# Nanobody variants against a PIN domain nuclease

The target was the PIN domain nuclease of a toxin-antitoxin system from *Streptacidiphilus jiangxiensis*.

Target sequence: MTSSSLRAVPDASAVLAFVFDEQGAHAVEQLLPVSAIGTDNLTEVLVRCHARGYQRTGQELAADLQALGLQVVNGTTADQAARAAELVHLSKLEKDKHNGRTLARGDGQALALAERLGLPVVTGDTLWTELQHLVQVQIALFR

Starting nanobody, numbered sequentially along the chain: DVQLVESGGGLVQPGGSLRLSCAASESIFGGGAMAWYRQGPGEQRELVAVILSNGGTNYADSVKGRFTISRDNAKNMVYLLMSNLRPEDTAVYYCNRFAAEPWGQGTQVTVSS

Predicted complex (target, then binder):
């Protein structure tokens, strides 16, 4: 996987904000052409688009996003999967510090991919910034 | 009701050129990335070109080097200059904010073979 031109890993919330023109969409728009996303997080984006009434197929939307420049990273290494699970677990150990909030599986997957690529992660979820001490990459809010 | 209008389509010979125009309301245009899509007979609608709010562009491989997308932010206009047209470019062309729904009626481009 060549990643020399990549600059960020957006989570599903960032991509959805762009697709639905939500607060922060303009910032995400500028990043997507230089961003990478894992297949599990892409699945989450597509599922949530359809849940919100998007009528085009997931294949059509995925093709649009890739044509914009979003790079889909195929395959998850065993180390990456283990790291995602560890991050979810560590977030649960601290849940009392975060009003009961924890990372979902997809959140751990996005963070682990970002660590594997050495890239910042971009999210709309403020919990992630409270968990910066757990991750090896910069966490940025797009809104 | 309809907040965008595509125009400029028509019948053209292979090798010819056309310029498509898209007039969009500020609510559609002002939010950011704009795109042209097309749908040929019996085909799925496909992205042809995208232009970001900062002017950055990207194109489908099938049209690279032949089509140019541009925008005029002051007029809320997006354009698609199509050159060296081929019969496989025959389609209804649609303009919209990137990935948005719903669609307008589009403008028909027919390249005679």

All structures and outcomes here were computed rather than measured, so every statement about binding is a prediction.

## Serine 53 to alanine

The binder's Ser53, in CDR2, hydrogen-bonded to the target's His26 and Glu29. Replacing it with alanine was predicted to weaken binding. Position 53 kept only its backbone bond to Glu29, and although the binder's Ala33 gained a similar one, that apparently did not make up for the missing hydroxyl. Serine stayed.

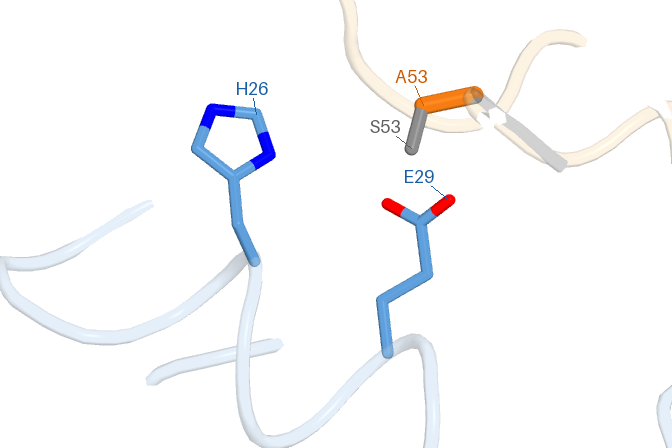
Serine 53 to alanine beside His26 and Glu29, with the old side chain gray, the new one orange and target residues blue. In every panel, a dashed line is a polar contact in that particular model; the description keeps to bonds found in a majority of the models.

## Alanine 99 to isoleucine

In CDR3, Ala99 made a backbone hydrogen bond to the target's Tyr54. The predicted effect of isoleucine was negative, and it was not kept. It preserved that bond and packed against target Val19, Tyr54, Asp64 and Leu65, but the binder's Arg97 lost its bond to the Val19 backbone. The extra bulk may have nudged the loop out of place.

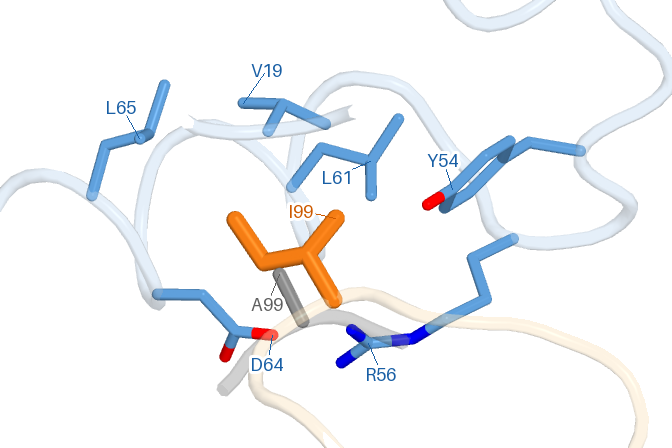
Alanine 99 to isoleucine, with target Val19, Tyr54, Asp64 and Leu65.

## Glycine 31 to tyrosine

Gly31, in CDR1, had no persistent contact with the target. Tyrosine was predicted to be tolerated, with essentially no change, so the working design retained glycine. The new residue bonded to target His26 only through its backbone, suggesting that the ring contributed little.

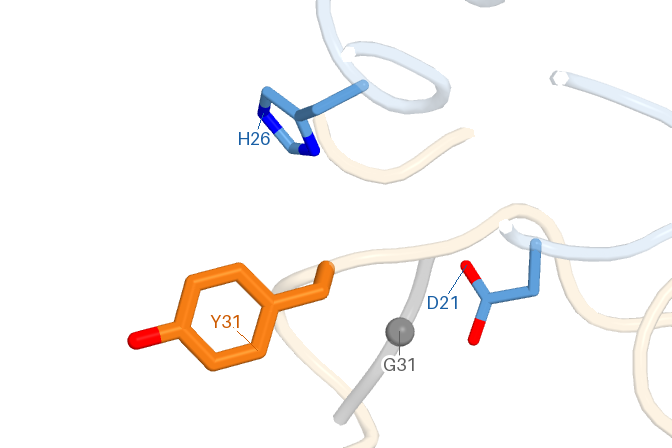
Glycine 31 to tyrosine, with target Asp21 and His26.

## Arginine 97 to lysine

Arg97 of CDR3 lay against the target's Asp21 and hydrogen-bonded to the backbone of Val19. Lysine was predicted to be damaging and was dropped. It formed a salt bridge with Asp21 but gave up the backbone bond. Charge alone was probably insufficient here, since arginine's broad guanidinium group can engage an acid and a carbonyl together.

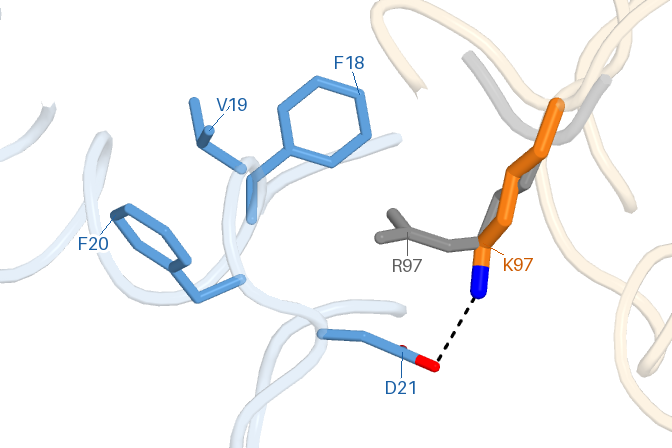
Arginine 97 to lysine, with target Val19 and Asp21.

## Phenylalanine 98 to arginine

The CDR3 residue Phe98 nestled among the target's Phe18, Asp64, Leu65 and Leu68. With arginine there, the predicted effect was strongly negative, and the variant was discarded. No reliable pose emerged. Despite the nearby aspartate, this patch is mostly hydrophobic, and burying a charge in it was probably costly.

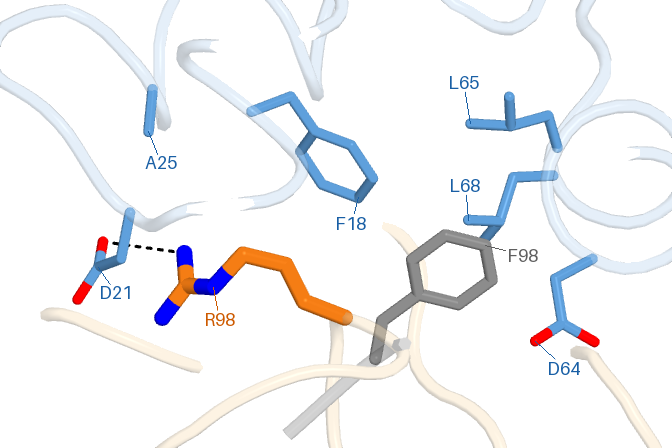
Phenylalanine 98 to arginine, with target Phe18, Asp64, Leu65 and Leu68.

## Leucine 52 to asparagine

Leu52, in CDR2, rested against the target's Glu29. Asparagine was predicted to weaken binding greatly, so leucine remained. The complex could not be modelled with confidence. A glutamate might seem to invite a polar partner, but leucine may have been covering the nonpolar stem of that side chain.

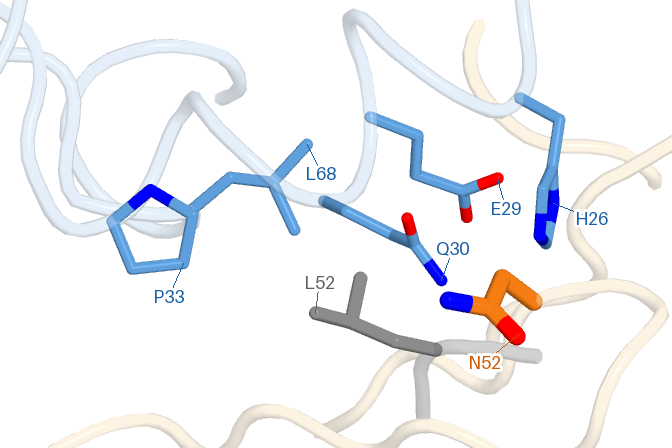
Leucine 52 to asparagine, with target Glu29 and Leu68.

## Phenylalanine 98 to tyrosine

This mutation added a hydroxyl to the ring that contacted target Phe18, Asp64, Leu65 and Leu68. It was predicted to be severely damaging and was not adopted. The binder's placement became uncertain, perhaps because the patch offered the hydroxyl neither room nor a well-placed partner.

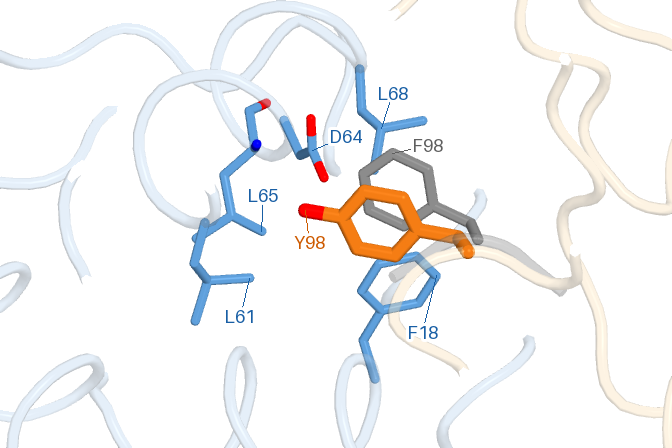
Phenylalanine 98 to tyrosine, with target Phe18, Asp64, Leu65 and Leu68.

## Phenylalanine 98 to asparagine

Here a small amide replaced the ring lying against the target's Phe18, Asp64 and two leucines. The predicted effect was strongly negative, leaving the working design unchanged. Again there was no dependable pose. Asparagine presumably both underfilled the site and put polar atoms against nonpolar ones.

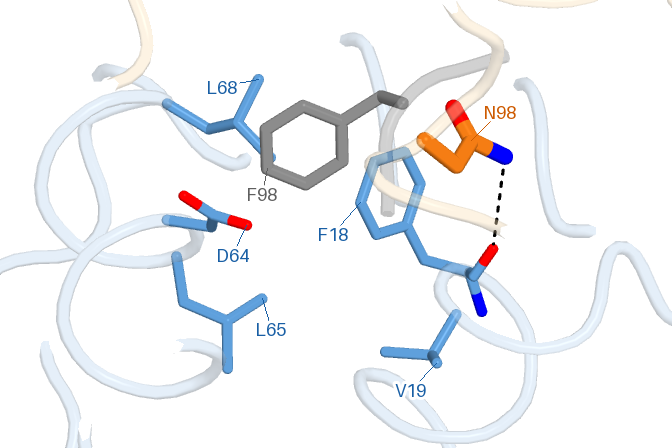
Phenylalanine 98 to asparagine, with target Phe18, Leu65 and Leu68.

## Alanine 99 to valine

Ala99 still offered only its backbone bond to target Tyr54. Valine was predicted to strengthen binding and entered the working design. It kept that bond and packed against target Val19, Leu61 and Asp64. A few contacts lapsed, including that of binder Phe98 with target Leu65, but Arg97 held on to the target's Val19. Being one carbon smaller than isoleucine, valine seemed to fill the space without crowding it.

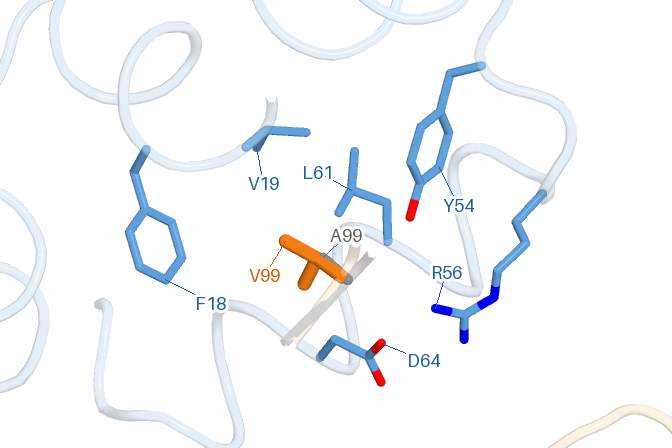
Alanine 99 to valine, with target Val19, Tyr54, Leu61 and Asp64.

## Leucine 52 to asparagine, with Val99 present

In the updated working design, Leu52 touched the target's Leu68 as well as Glu29. Asparagine was once more predicted to be highly damaging and was rejected. No convincing pose was found in this background either, consistent with a need for nonpolar packing at this position.

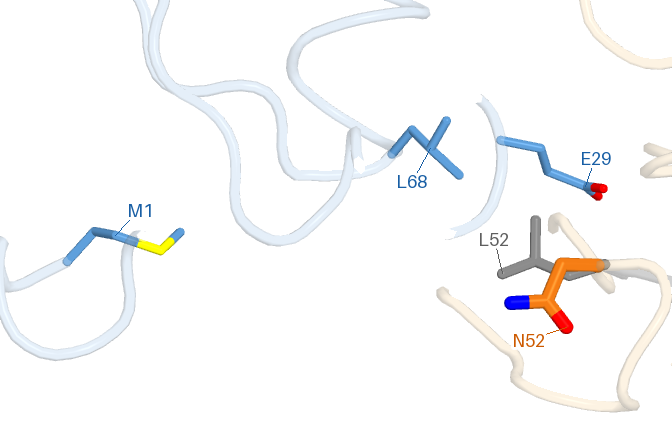
Leucine 52 to asparagine in the Val99 background, with target Glu29 and Leu68.

## Leucine 52 to alanine

Alanine shortened the side chain spanning target Glu29 and Leu68 without making it polar. This mutation was predicted to weaken binding sharply, and leucine was retained. Ala52 merely grazed Glu29 and no longer reached Leu68, so the position appeared to need size as well as hydrophobicity.

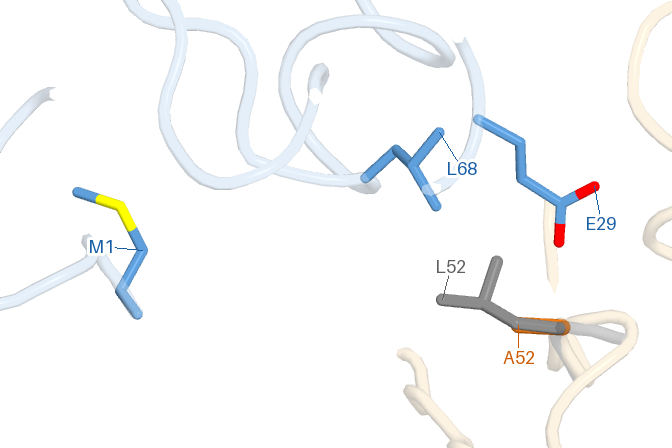
Leucine 52 to alanine, with target Glu29 and Leu68.

## Glutamate 101 to glutamine

Glu101 of CDR3 lay along the target's Tyr54 and Gln55 and hydrogen-bonded to the backbone of Gln55 and Arg56. For glutamine the predicted effect was negative, so glutamate stayed. The packing survived, but the bond to Arg56 gave way to one with the target's Gly53 backbone. A carboxylate is probably the better acceptor for this loop's backbone NH groups, and its charge may also suit Arg56.

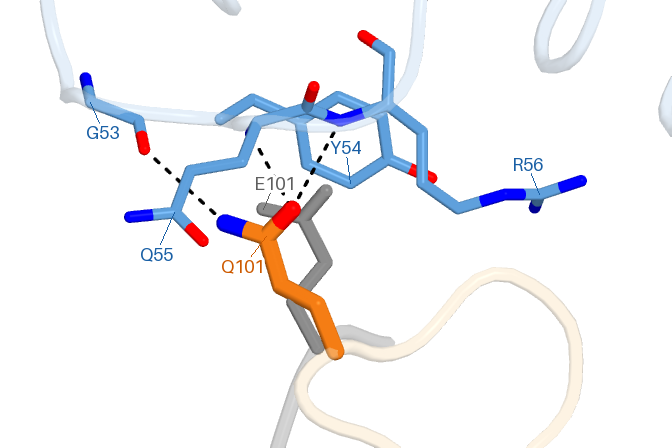
Glutamate 101 to glutamine, with target Gly53, Tyr54, Gln55 and Arg56.

## Valine 50 to isoleucine

Val50, in CDR2, by now only brushed the target's Leu68. Isoleucine was predicted to be advantageous and was carried forward. It packed against both Ala67 and Leu68 on the target helix. The added carbon likely closed a small hydrophobic gap while preserving valine's branched shape.

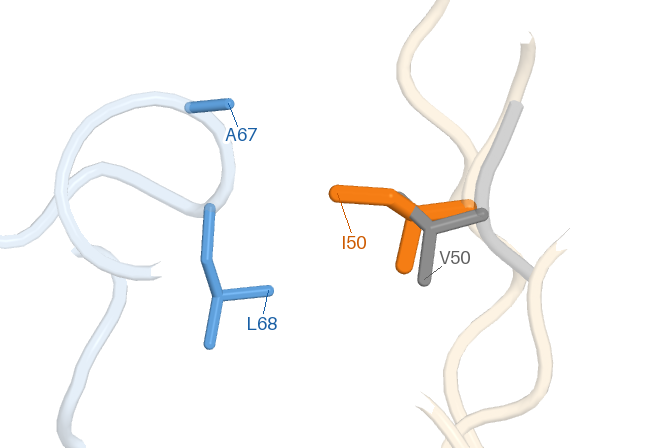
Valine 50 to isoleucine, with target Ala67 and Leu68.

## Phenylalanine 98 to leucine

At this stage Phe98 contacted target Phe18, Asp64 and Leu68. Leucine was predicted to weaken binding and was set aside. It touched the same three residues, and the binder even gained contacts elsewhere, so the contacts alone did not explain the result. A flat aromatic ring may simply fill this patch better, although leucine, unlike the more polar replacements, still gave a defined pose.

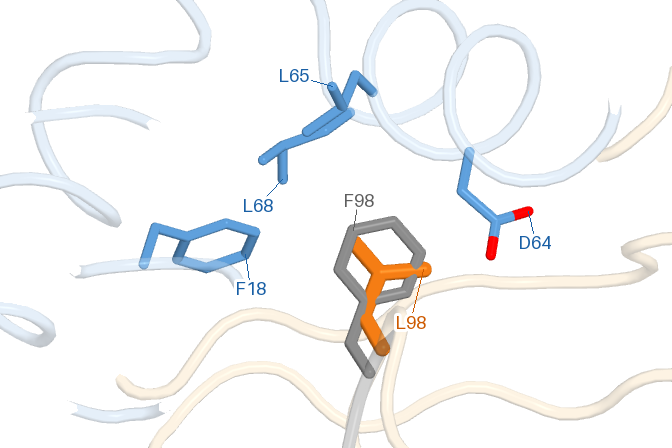
Phenylalanine 98 to leucine, with target Phe18, Asp64 and Leu68.

## Glycine 32 to lysine

Gly32, in CDR1, made only glancing contact with the target's Glu29. The predicted effect of lysine was positive, and it joined the working design. Its side chain lay against target Asp21 and formed a salt bridge with it. Unlike lysine at position 97, it added this pairing while keeping the binder's Arg97 in place, which probably explained the difference.

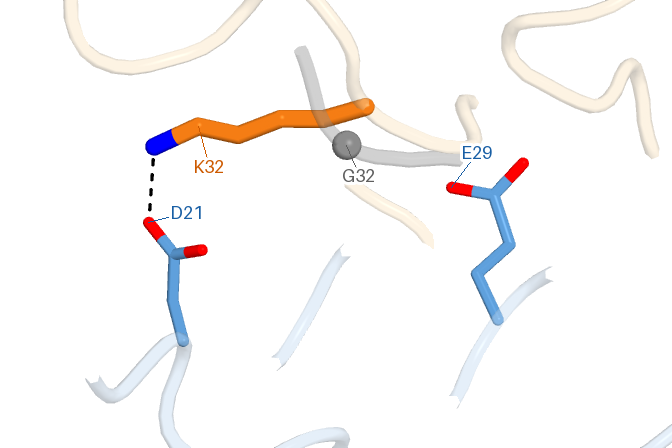
Glycine 32 to lysine, with target Asp21 and Glu29.

## Alanine 33 to leucine

Ala33 of CDR1 sat against the target's Glu29 and bonded to it through its backbone. Leucine was predicted to be very damaging, so alanine was kept. Leu33 reached target Phe18, Glu29 and Leu68, but the backbone bond disappeared. The binder's Leu52 also lost both its contacts, and its Leu47 left target Asp64. The larger side chain appeared to displace neighbors that were already well seated.

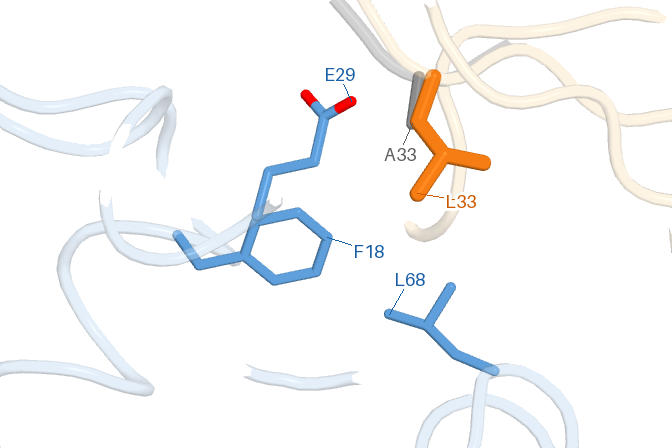
Alanine 33 to leucine, with target Phe18, Glu29 and Leu68.

## The resulting design

The best design combined alanine 99 to valine, valine 50 to isoleucine and glycine 32 to lysine. It was predicted to bind far more strongly than the starting nanobody, with a confidently modelled interface.

Final sequence: DVQLVESGGGLVQPGGSLRLSCAASESIFGGKAMAWYRQGPGEQRELVAIILSNGGTNYADSVKGRFTISRDNAKNMVYLLMSNLRPEDTAVYYCNRFVAEPWGQGTQVTVSS

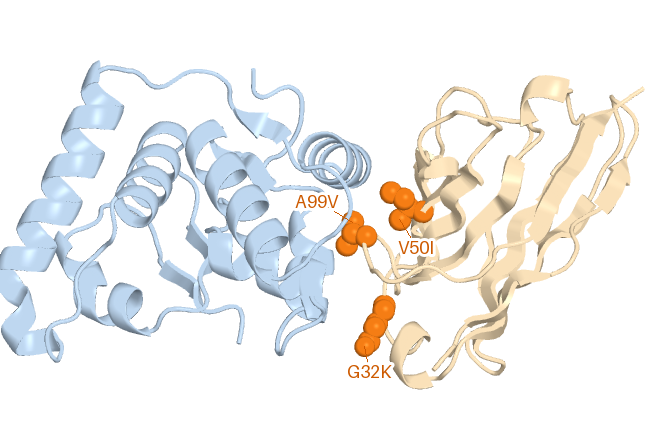
The whole final complex, with the target pale blue, the binder pale orange and the side chains that differ from the start as orange spheres.

## What this target wants from a binder

The predictions favored a closely fitted hydrophobic core against the target's Phe18, Val19, Leu61, Ala67 and Leu68. On the binder, that meant phenylalanine at 98, leucine at 52, isoleucine at 50 and valine at 99, with a small alanine at 33.

Around that core, they favored specific polar partners: Ser53 for target Glu29, Lys32 for target Asp21, Arg97 for the backbone of target Phe18 and Val19, and Glu101 for the backbone of target Gln55 and Arg56. The binder's Tyr37 and Leu47 met target Asp64, and its Asn58 and Trp103 met target Ala67 and Arg56 respectively, but these four were never varied.

The predictions disfavored polar or smaller residues at binder positions 52 and 98, excess bulk at 33 and 99, and even conservative replacements at 53, 97 and 101. Added contacts tended to help only when the important existing ones survived.